A phenylalanine in one strand of the target offered a binder both a backbone to pair with and an aromatic ring to lean on. The target was the flagellar hook-length control protein FliK from an unclassified Geomicrobium, possibly a single domain of it, and the binder was a 65-residue minibinder. All the complexes described here were modeled, and every binding outcome was a prediction drawn from them, not a measurement.

Target sequence: MLNYAFSVPRAGTITSISAYFSVTAALSLIGSSVTVNAQLFSSSTPNNTFTAIPGASVNLPPLTGVISLGQTLNNIVSGLSIPVTPQTRLLLVLSATSSGISLANVVEGYASAGISIS

Starting binder: GRRRRVEVELDGRRFVFDVPLPDDPNAPVVVVAIRPRAPGEPPEEVRAAFTFDANGRPTEIRFLN

In silico complex, binder last:
């Protein structure tokens, strides 16, 4: 198995995170909501252990009610000032959490995310 | 118990982990994700240990294979 994360080639500063999600299976959420989050993780040693970078995340708009095939969500967080060293490995992790009367909702879709490093 | 769905993109490939949250928040949970490939190709397996915060968000991920 290849364990790829993005390896930073030069010192820099992470300034933004952008995330996108497209629903691939319809779902009805009754009295519940699902939030997709994109969180940036780093391994500065570097190694295969990644730790969440505090404040380096973005929530997509919550999914509620009737969720249609092909529904899309996006968001961006800007104004971050997170220093990175050369060879730091970065990993974008998407997760979904539920709130409301059911906490075991499953949302399927395509996800993508990106970061700006200056 | 509570469960969290965590998706990780590795080398342009999506892996989905369905992780049971342990009663002890300091105990890592080891989960395996298997992604099917085209017919005739072996499935891709990623094994990882997860630690979560009190809100159920992952805070540490250690890839094991």
């Amino acid at each position: 198995m290849l364990n790829y994360a993005f390896s930073v080639p030069r010192a820099g500063t992470i300034t933004s995170i952008s995330a996108y999600f497209s629903v691939t299976a319809a779902l009805s959420l009754i009295g519940s909501s699902v939030t997709v989050n994109a969180q940036l993780f780093s391994s500065s040693t570097p190694n295969n252990t990644f730790t969440a970078i505090p404040g380096a995340s973005v929530n997509l708009p919550p999914l509620t009610g009737v969720i249609s095939l092909g529904q899309t969500l996006n968001n961006i967080v800007s104004g971050l000032s997170i220093p990175v060293t050369p060879q730091t490995r970065l990993l974008l992790v998407l997760s979904a959490t539920s709130s409301g009367i059911s906490l075991a909702n499953v949302v399927e879709g395509y996800a993508s995310a990106g970061i700006s490093i200056s | 118990g509570r469960r969290r769905r965590v998706e990780v993109e590795l080398d342009g490939r999506r892996f989905v982990f369905d992780v049971p949250l342990p009663d002890d928040p300091n105990a890592p949970v080891v989960v395996v994700a298997i992604r099917p490939r085209a017919p005739g190709e072996p499935p891709e397996e990623v094994r990882a240990a997860f630690t979560f915060d009190a809100n159920g968000r992952p805070t540490e991920i250690r890839f094991l294979n």

That phenylalanine was F50. Binder residues T59, I61 and F63, in the fifth strand, made backbone hydrogen bonds with target A52, F50 and N48, respectively. In the binder's first strand, E7 paired with target L94.

## Mutant 1: R4T, E7Q, V8L

All three mutations lay in the binder's first strand. R4 had rested on target T97, E7 had paired with and leaned on target L94, and V8 had touched target L91 and V93. Predicted binding improved, and the mutant became the running best.

T4 hydrogen-bonded to the backbone of target A96, Q7 kept the pairing with L94, and L8 contacted L91. Binder P58 also reached target S95. Threonine suits a strand and may have helped secure this one, but no mutation could be credited separately.

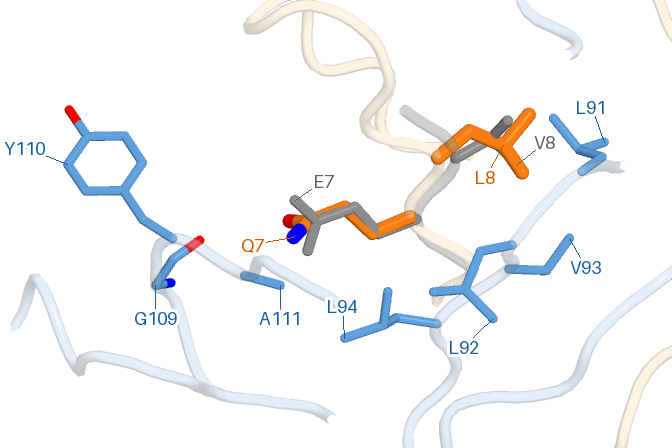
E7Q and V8L near target L91, V93 and L94, with old side chains gray, new ones orange and target residues blue. Each close-up shows one of several predicted models, with close polar atoms joined by dashes; the discussion ignores those that don't recur across predictions.

## Mutant 2: N55D

Binder N55, in a loop, had only grazed target T97. The mutation was predicted to be affinity-neutral and was not kept.

D55 grazed the same residue. A similarly sized side chain at the rim probably had little to gain or lose from a negative charge.

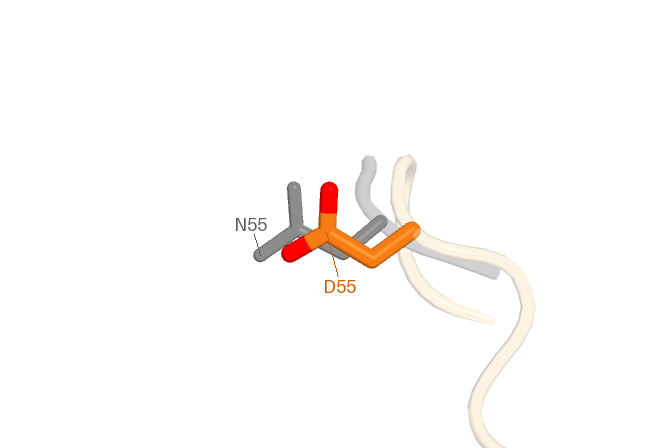
N55D, with no target residue near enough to draw.

## Mutant 3: V19A, L21I, N26S, A27R

Binder V19 lay in the second strand and the other three residues in a loop, none in lasting contact with the target. Computationally, the mutant bound favorably compared with the running best, and all four mutations were carried forward.

The new residues also stayed clear of the target, and binder L8 lost its contact with target L91. The contacts did not explain the gain.

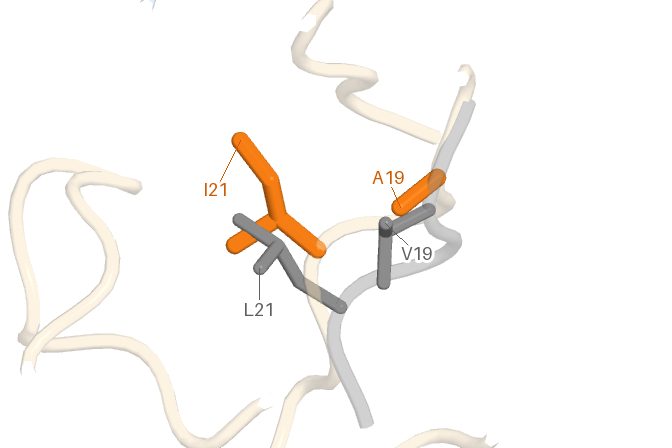
V19A and L21I, with no target residue within drawing range.

## Mutant 4: R2Q, R3Q, E9Y, F63N

Binder R2 and R3 had made no stable contacts, and E9, in the first strand, had brushed target Y4. F63 had paired with target N48 and lain against F50 and L91. The predicted verdict on binding was strongly unfavorable, and the running best stood.

Both glutamines remained free. Y9 contacted target F21, L94 and A111 and hydrogen-bonded to the backbones of L94 and V107. Because L94 had been binder Q7's partner, this suggested that the strand had slipped. N63 retained the pairing and touched target L2 and N48, but left F50 and L91. Either the slip or the loss of hydrophobic packing could have been costly.

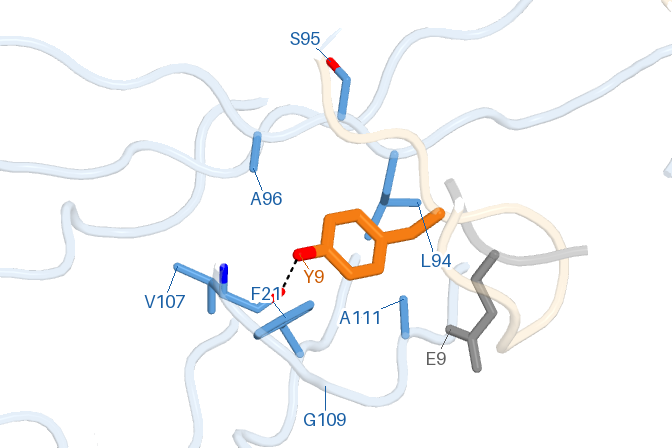
E9Y near target F21, L94, V107 and A111, with the old binder laid onto the new pose.

## Mutant 5: P28S

Binder P28 sat in a loop with no regular target partner. The P28S mutant was expected to bind more tightly than the running best, and replaced it.

S28 made no steady contact either. Elsewhere, binder L8 regained target L91 and R57 settled on target T97, while P58 left target F41. Removing proline's constraint may have let the binder adjust, but any effect appeared indirect.

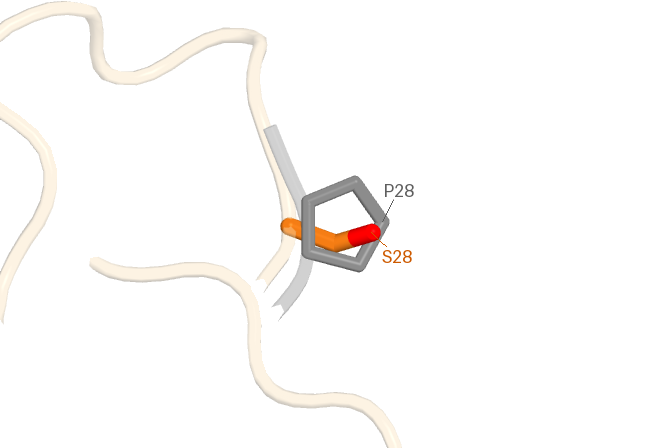
P28S, with no target residue close enough to show.

## Mutant 6: Q7E, S26N, V31P

Binder Q7 had paired with target L94, whereas S26 and the third-strand V31 had lain away from the interface. Against the running best, the mutant lost heavily on predicted affinity and was dropped.

E7 kept the pairing, N26 and P31 had no steady target contacts, and binder F15 gained target Y4. Proline lacks a backbone amide hydrogen and may have disturbed the binder's own sheet, although the two reversions could also have contributed.

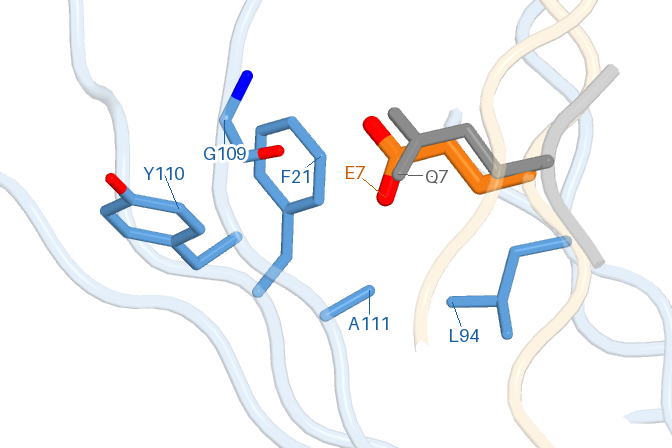
Q7E beside target F21, L94, G109 and A111.

## Mutant 7: V6L, E9D, L10F, E60S

In the binder's first strand, V6 had lightly touched target V93, L94 and S95, while E9 and L10 had skimmed Y4 and L91. Binder E60, in the fifth strand, had rested on target T49. Predicted binding was sharply reduced, and none of the mutations was retained.

L6 met target S95, D9 grazed L92, A111 and S112, and F10 spread over N3 through F6. S60 only brushed target F41, F50 and T51. Binder P58 moved from target S95 to F41, and R57 lost T97. The larger hydrophobic residues may have unsettled the fit, or serine may have been too short to cover T49.

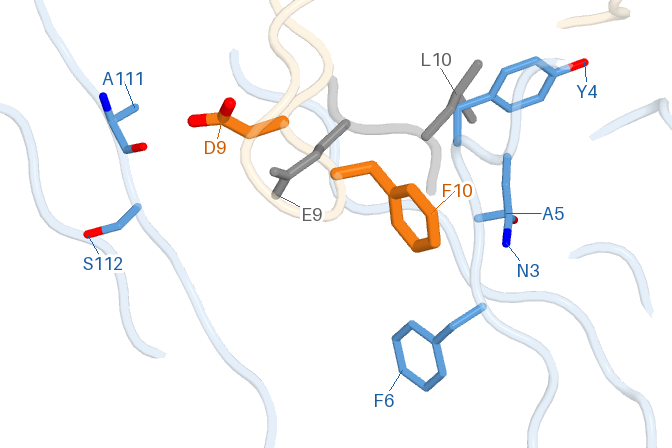
L10F and E9D near target N3, Y4, F6 and A111, with the old binder laid onto the new pose.

## Mutant 8: V6A, L8N, N55S, F63Y

Binder V6 and N55 had made only glancing contacts. L8 had lain against target L91 and V93, and F63 against F50 and L91. The set was predicted to be strongly affinity-reducing and was discarded.

The binder shifted on the target. A6 touched target S95, S55 still grazed T97, and Y63 kept the phenylalanine's contacts, but N8 merely brushed L94. Binder R5 lost a salt bridge to target E108, and R14 left target Y110. A polar amide at position 8 plausibly suited the hydrophobic patch poorly, though its effect was not isolated.

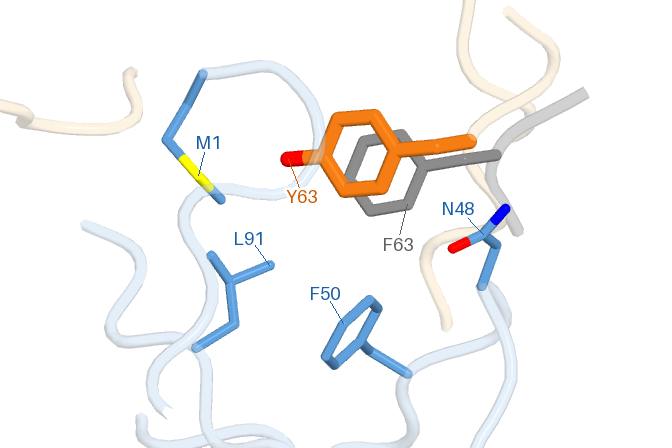
F63Y among target M1, N48, F50 and L91.

## Mutant 9: P58F

Binder P58, in the loop before the fifth strand, had rested on target S95. Computationally, the mutant bound very unfavorably compared with the running best, which stayed in place.

No reliable binding arrangement emerged. The compact proline may have shaped the entry to the strand in a way that a bulky phenylalanine could not.

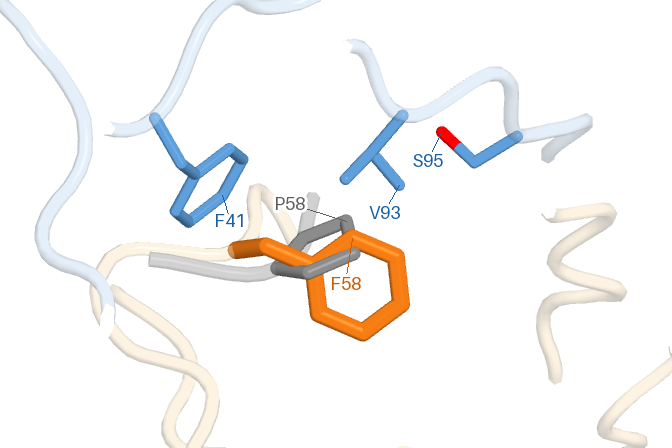
P58F near target F41, V93 and S95.

## Mutant 10: F63Y

This time binder F63, with its bond to target N48 and its ring against F50 and L91, was changed alone. The computed binding verdict was decidedly unfavorable, so phenylalanine remained.

The binder's placement was too uncertain to assign contacts. Tyrosine adds only a hydroxyl, which may have been hard to accommodate beside nonpolar side chains. This mutation might therefore have accounted for much of the loss in mutant 8, even though the ring had kept its contacts there.

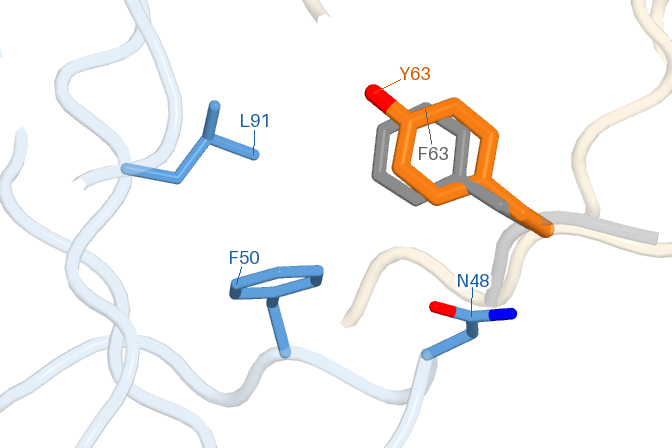
F63Y beside target N48, F50 and L91.

## Mutant 11: E60Y

Binder E60 had lain across target T49. The E60Y mutant was expected to bind far less tightly than the running best and was set aside.

Y60 still touched T49, but binder R62 lost its own contact with that threonine, and R14 lost target Y110. The rigid ring may have crowded R62, its neighbor on the same face of the strand.

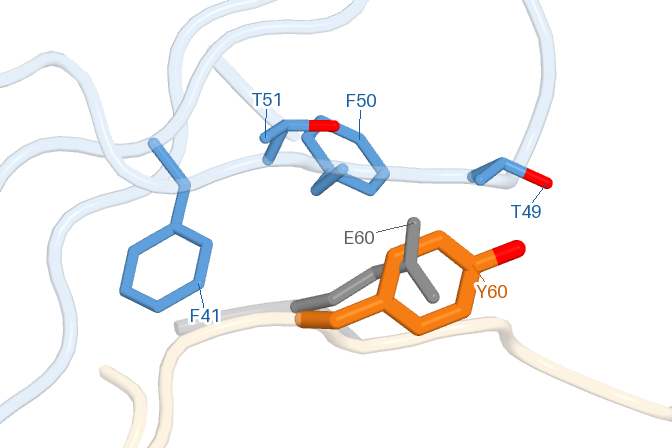
E60Y near target F41, T49, F50 and T51.

## Mutant 12: E60K

The same binder glutamate, resting on target T49, was now replaced by lysine. Against the running best, the mutant won on predicted affinity, and K60 was carried forward.

K60 also rested on T49, and no new salt bridge appeared. Like glutamate, and unlike serine or tyrosine, lysine offers a long, flexible chain. Its advantage may have come from the reversed charge, but the contacts did not show how.

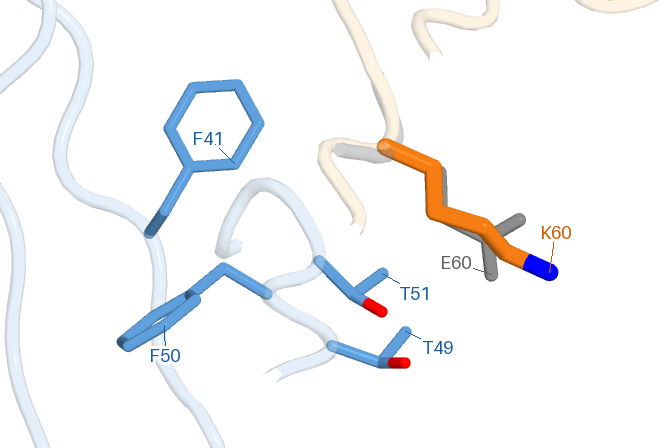
E60K alongside target F41, T49, F50 and T51.

## Mutant 13: I61P

Binder I61 had paired with the backbone of target F50 and packed against F41 and V93. Predicted binding fell steeply, and isoleucine was retained.

The model yielded no dependable pose. Proline cannot donate a backbone hydrogen bond and offers less hydrophobic reach, so it probably compromised both roles.

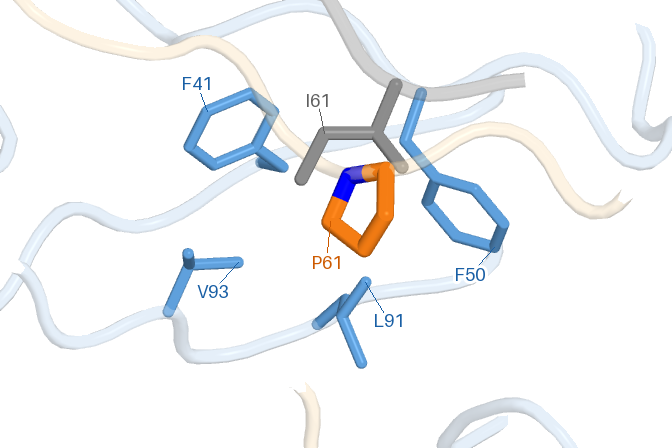
I61P near target F41, F50, L91 and V93, with the mutant laid onto the earlier design's pose.

## Mutant 14: Q7I

In the running best, binder Q7 had paired with target L94 and also hydrogen-bonded to the backbones of G109 and A111. The mutation was predicted to be affinity-reducing and was not adopted.

I7 preserved the pairing but lost the bonds to G109 and A111. Binder R5 gained a backbone bond with target A96, and L8 and L10 reached target V93 and N3, respectively. These additions apparently did not make up for the glutamine amide, which, unlike isoleucine or charged glutamate, can donate hydrogen bonds.

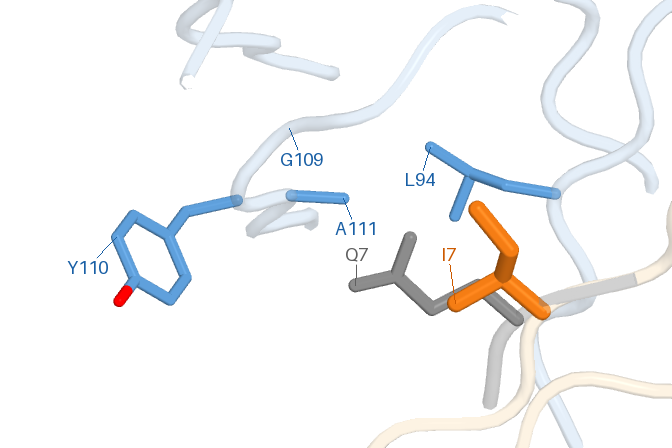
Q7I beside target L94, G109, Y110 and A111.

## Mutant 15: R14Y, R62N, F63D

Binder R14, in the second strand, had leaned on target Y110, R62 on T49, and F63 on F50 and L91. Computationally, the mutant bound much less favorably than the running best and went no further.

It could not be placed on the target with confidence. A carboxylate facing a hydrophobic patch was a likely cause, consistent with the other substitutions at position 63, but both arginines had been lost too.

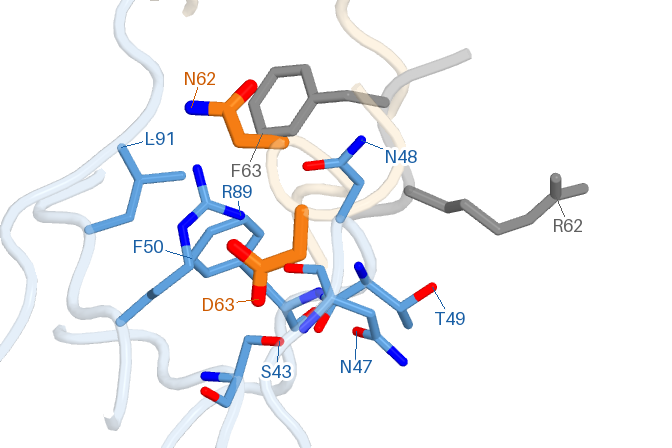
F63D and R62N near target N48, T49, F50 and L91, with the mutant laid onto the earlier design's pose.

## Mutant 16: T4F, Q7I, E9W, R62H

Binder T4 had bonded to target A96, and Q7 to L94, G109 and A111. E9 had grazed target Y4 and L91, and R62 had rested on T49. The predicted verdict was markedly unfavorable, leaving the running best unchanged.

The pose moved, and F4 had no steady partner. I7 now paired with target A96 and touched V106, while W9 took over the L94 pairing, bonded to G109 and packed against F21, A111 and their neighbors. H62 touched target N48 and hydrogen-bonded to T49. Binder R5 reached the backbone of target A104, and P58 left S95. As in mutant 4, an aromatic residue at position 9 accompanied an apparent two-residue slip of the strand, which may have cost more than the new contacts returned.

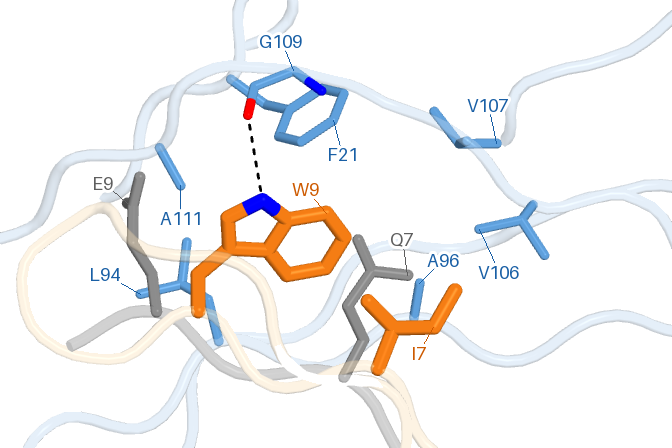
Q7I and E9W near target F21, L94, A96 and V106, with the old binder laid onto the new pose.

## The final design

The overall best was mutant 12, which carried R4T, E7Q, V8L, V19A, L21I, N26S, A27R, P28S and E60K. Its interface was modeled with confidence, and it was predicted to bind far better than the starting design.

Final binder: GRRTRVQLELDGRRFVFDAPIPDDPSRSVVVVAIRPRAPGEPPEEVRAAFTFDANGRPTKIRFLN

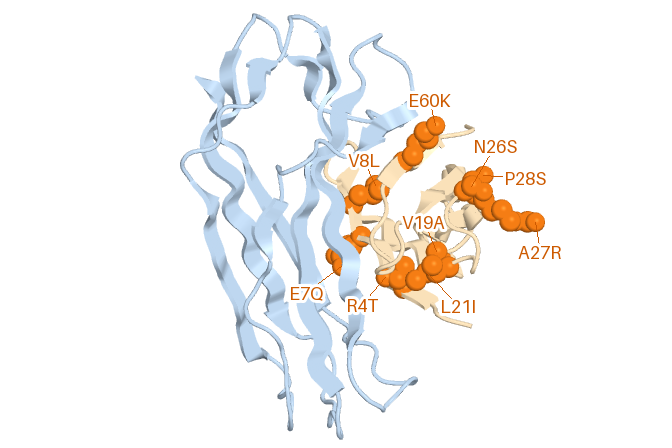
The final complex, with the target pale blue, the binder pale orange and side chains that differ from the start as orange spheres.

## What the target wanted

The predictions favored a binder that paired along two target strands, with binder positions 59, 61 and 63 against A52, F50 and N48, and position 7 against L94. The hydrophobic surface of target F41, F50, L91 and V93 was met by binder L8, I61 and F63, with an unsubstituted phenyl ring preferred at 63.

Around this center, the models favored a hydrogen-bonding glutamine at binder position 7, proline at 58, and a long, flexible lysine at 60 beside R62 over target T49. Binder T4 bonded to target A96, R5 formed a salt bridge with E108, and R14 lay on Y110, although none was tested alone.

The predictions argued against proline at binder position 61, polar groups at 63, and aromatic bulk at 58 or 60. Less certainly, because they came with other mutations, they disfavored proline at 31, a polar residue at 8 and large rings at 9.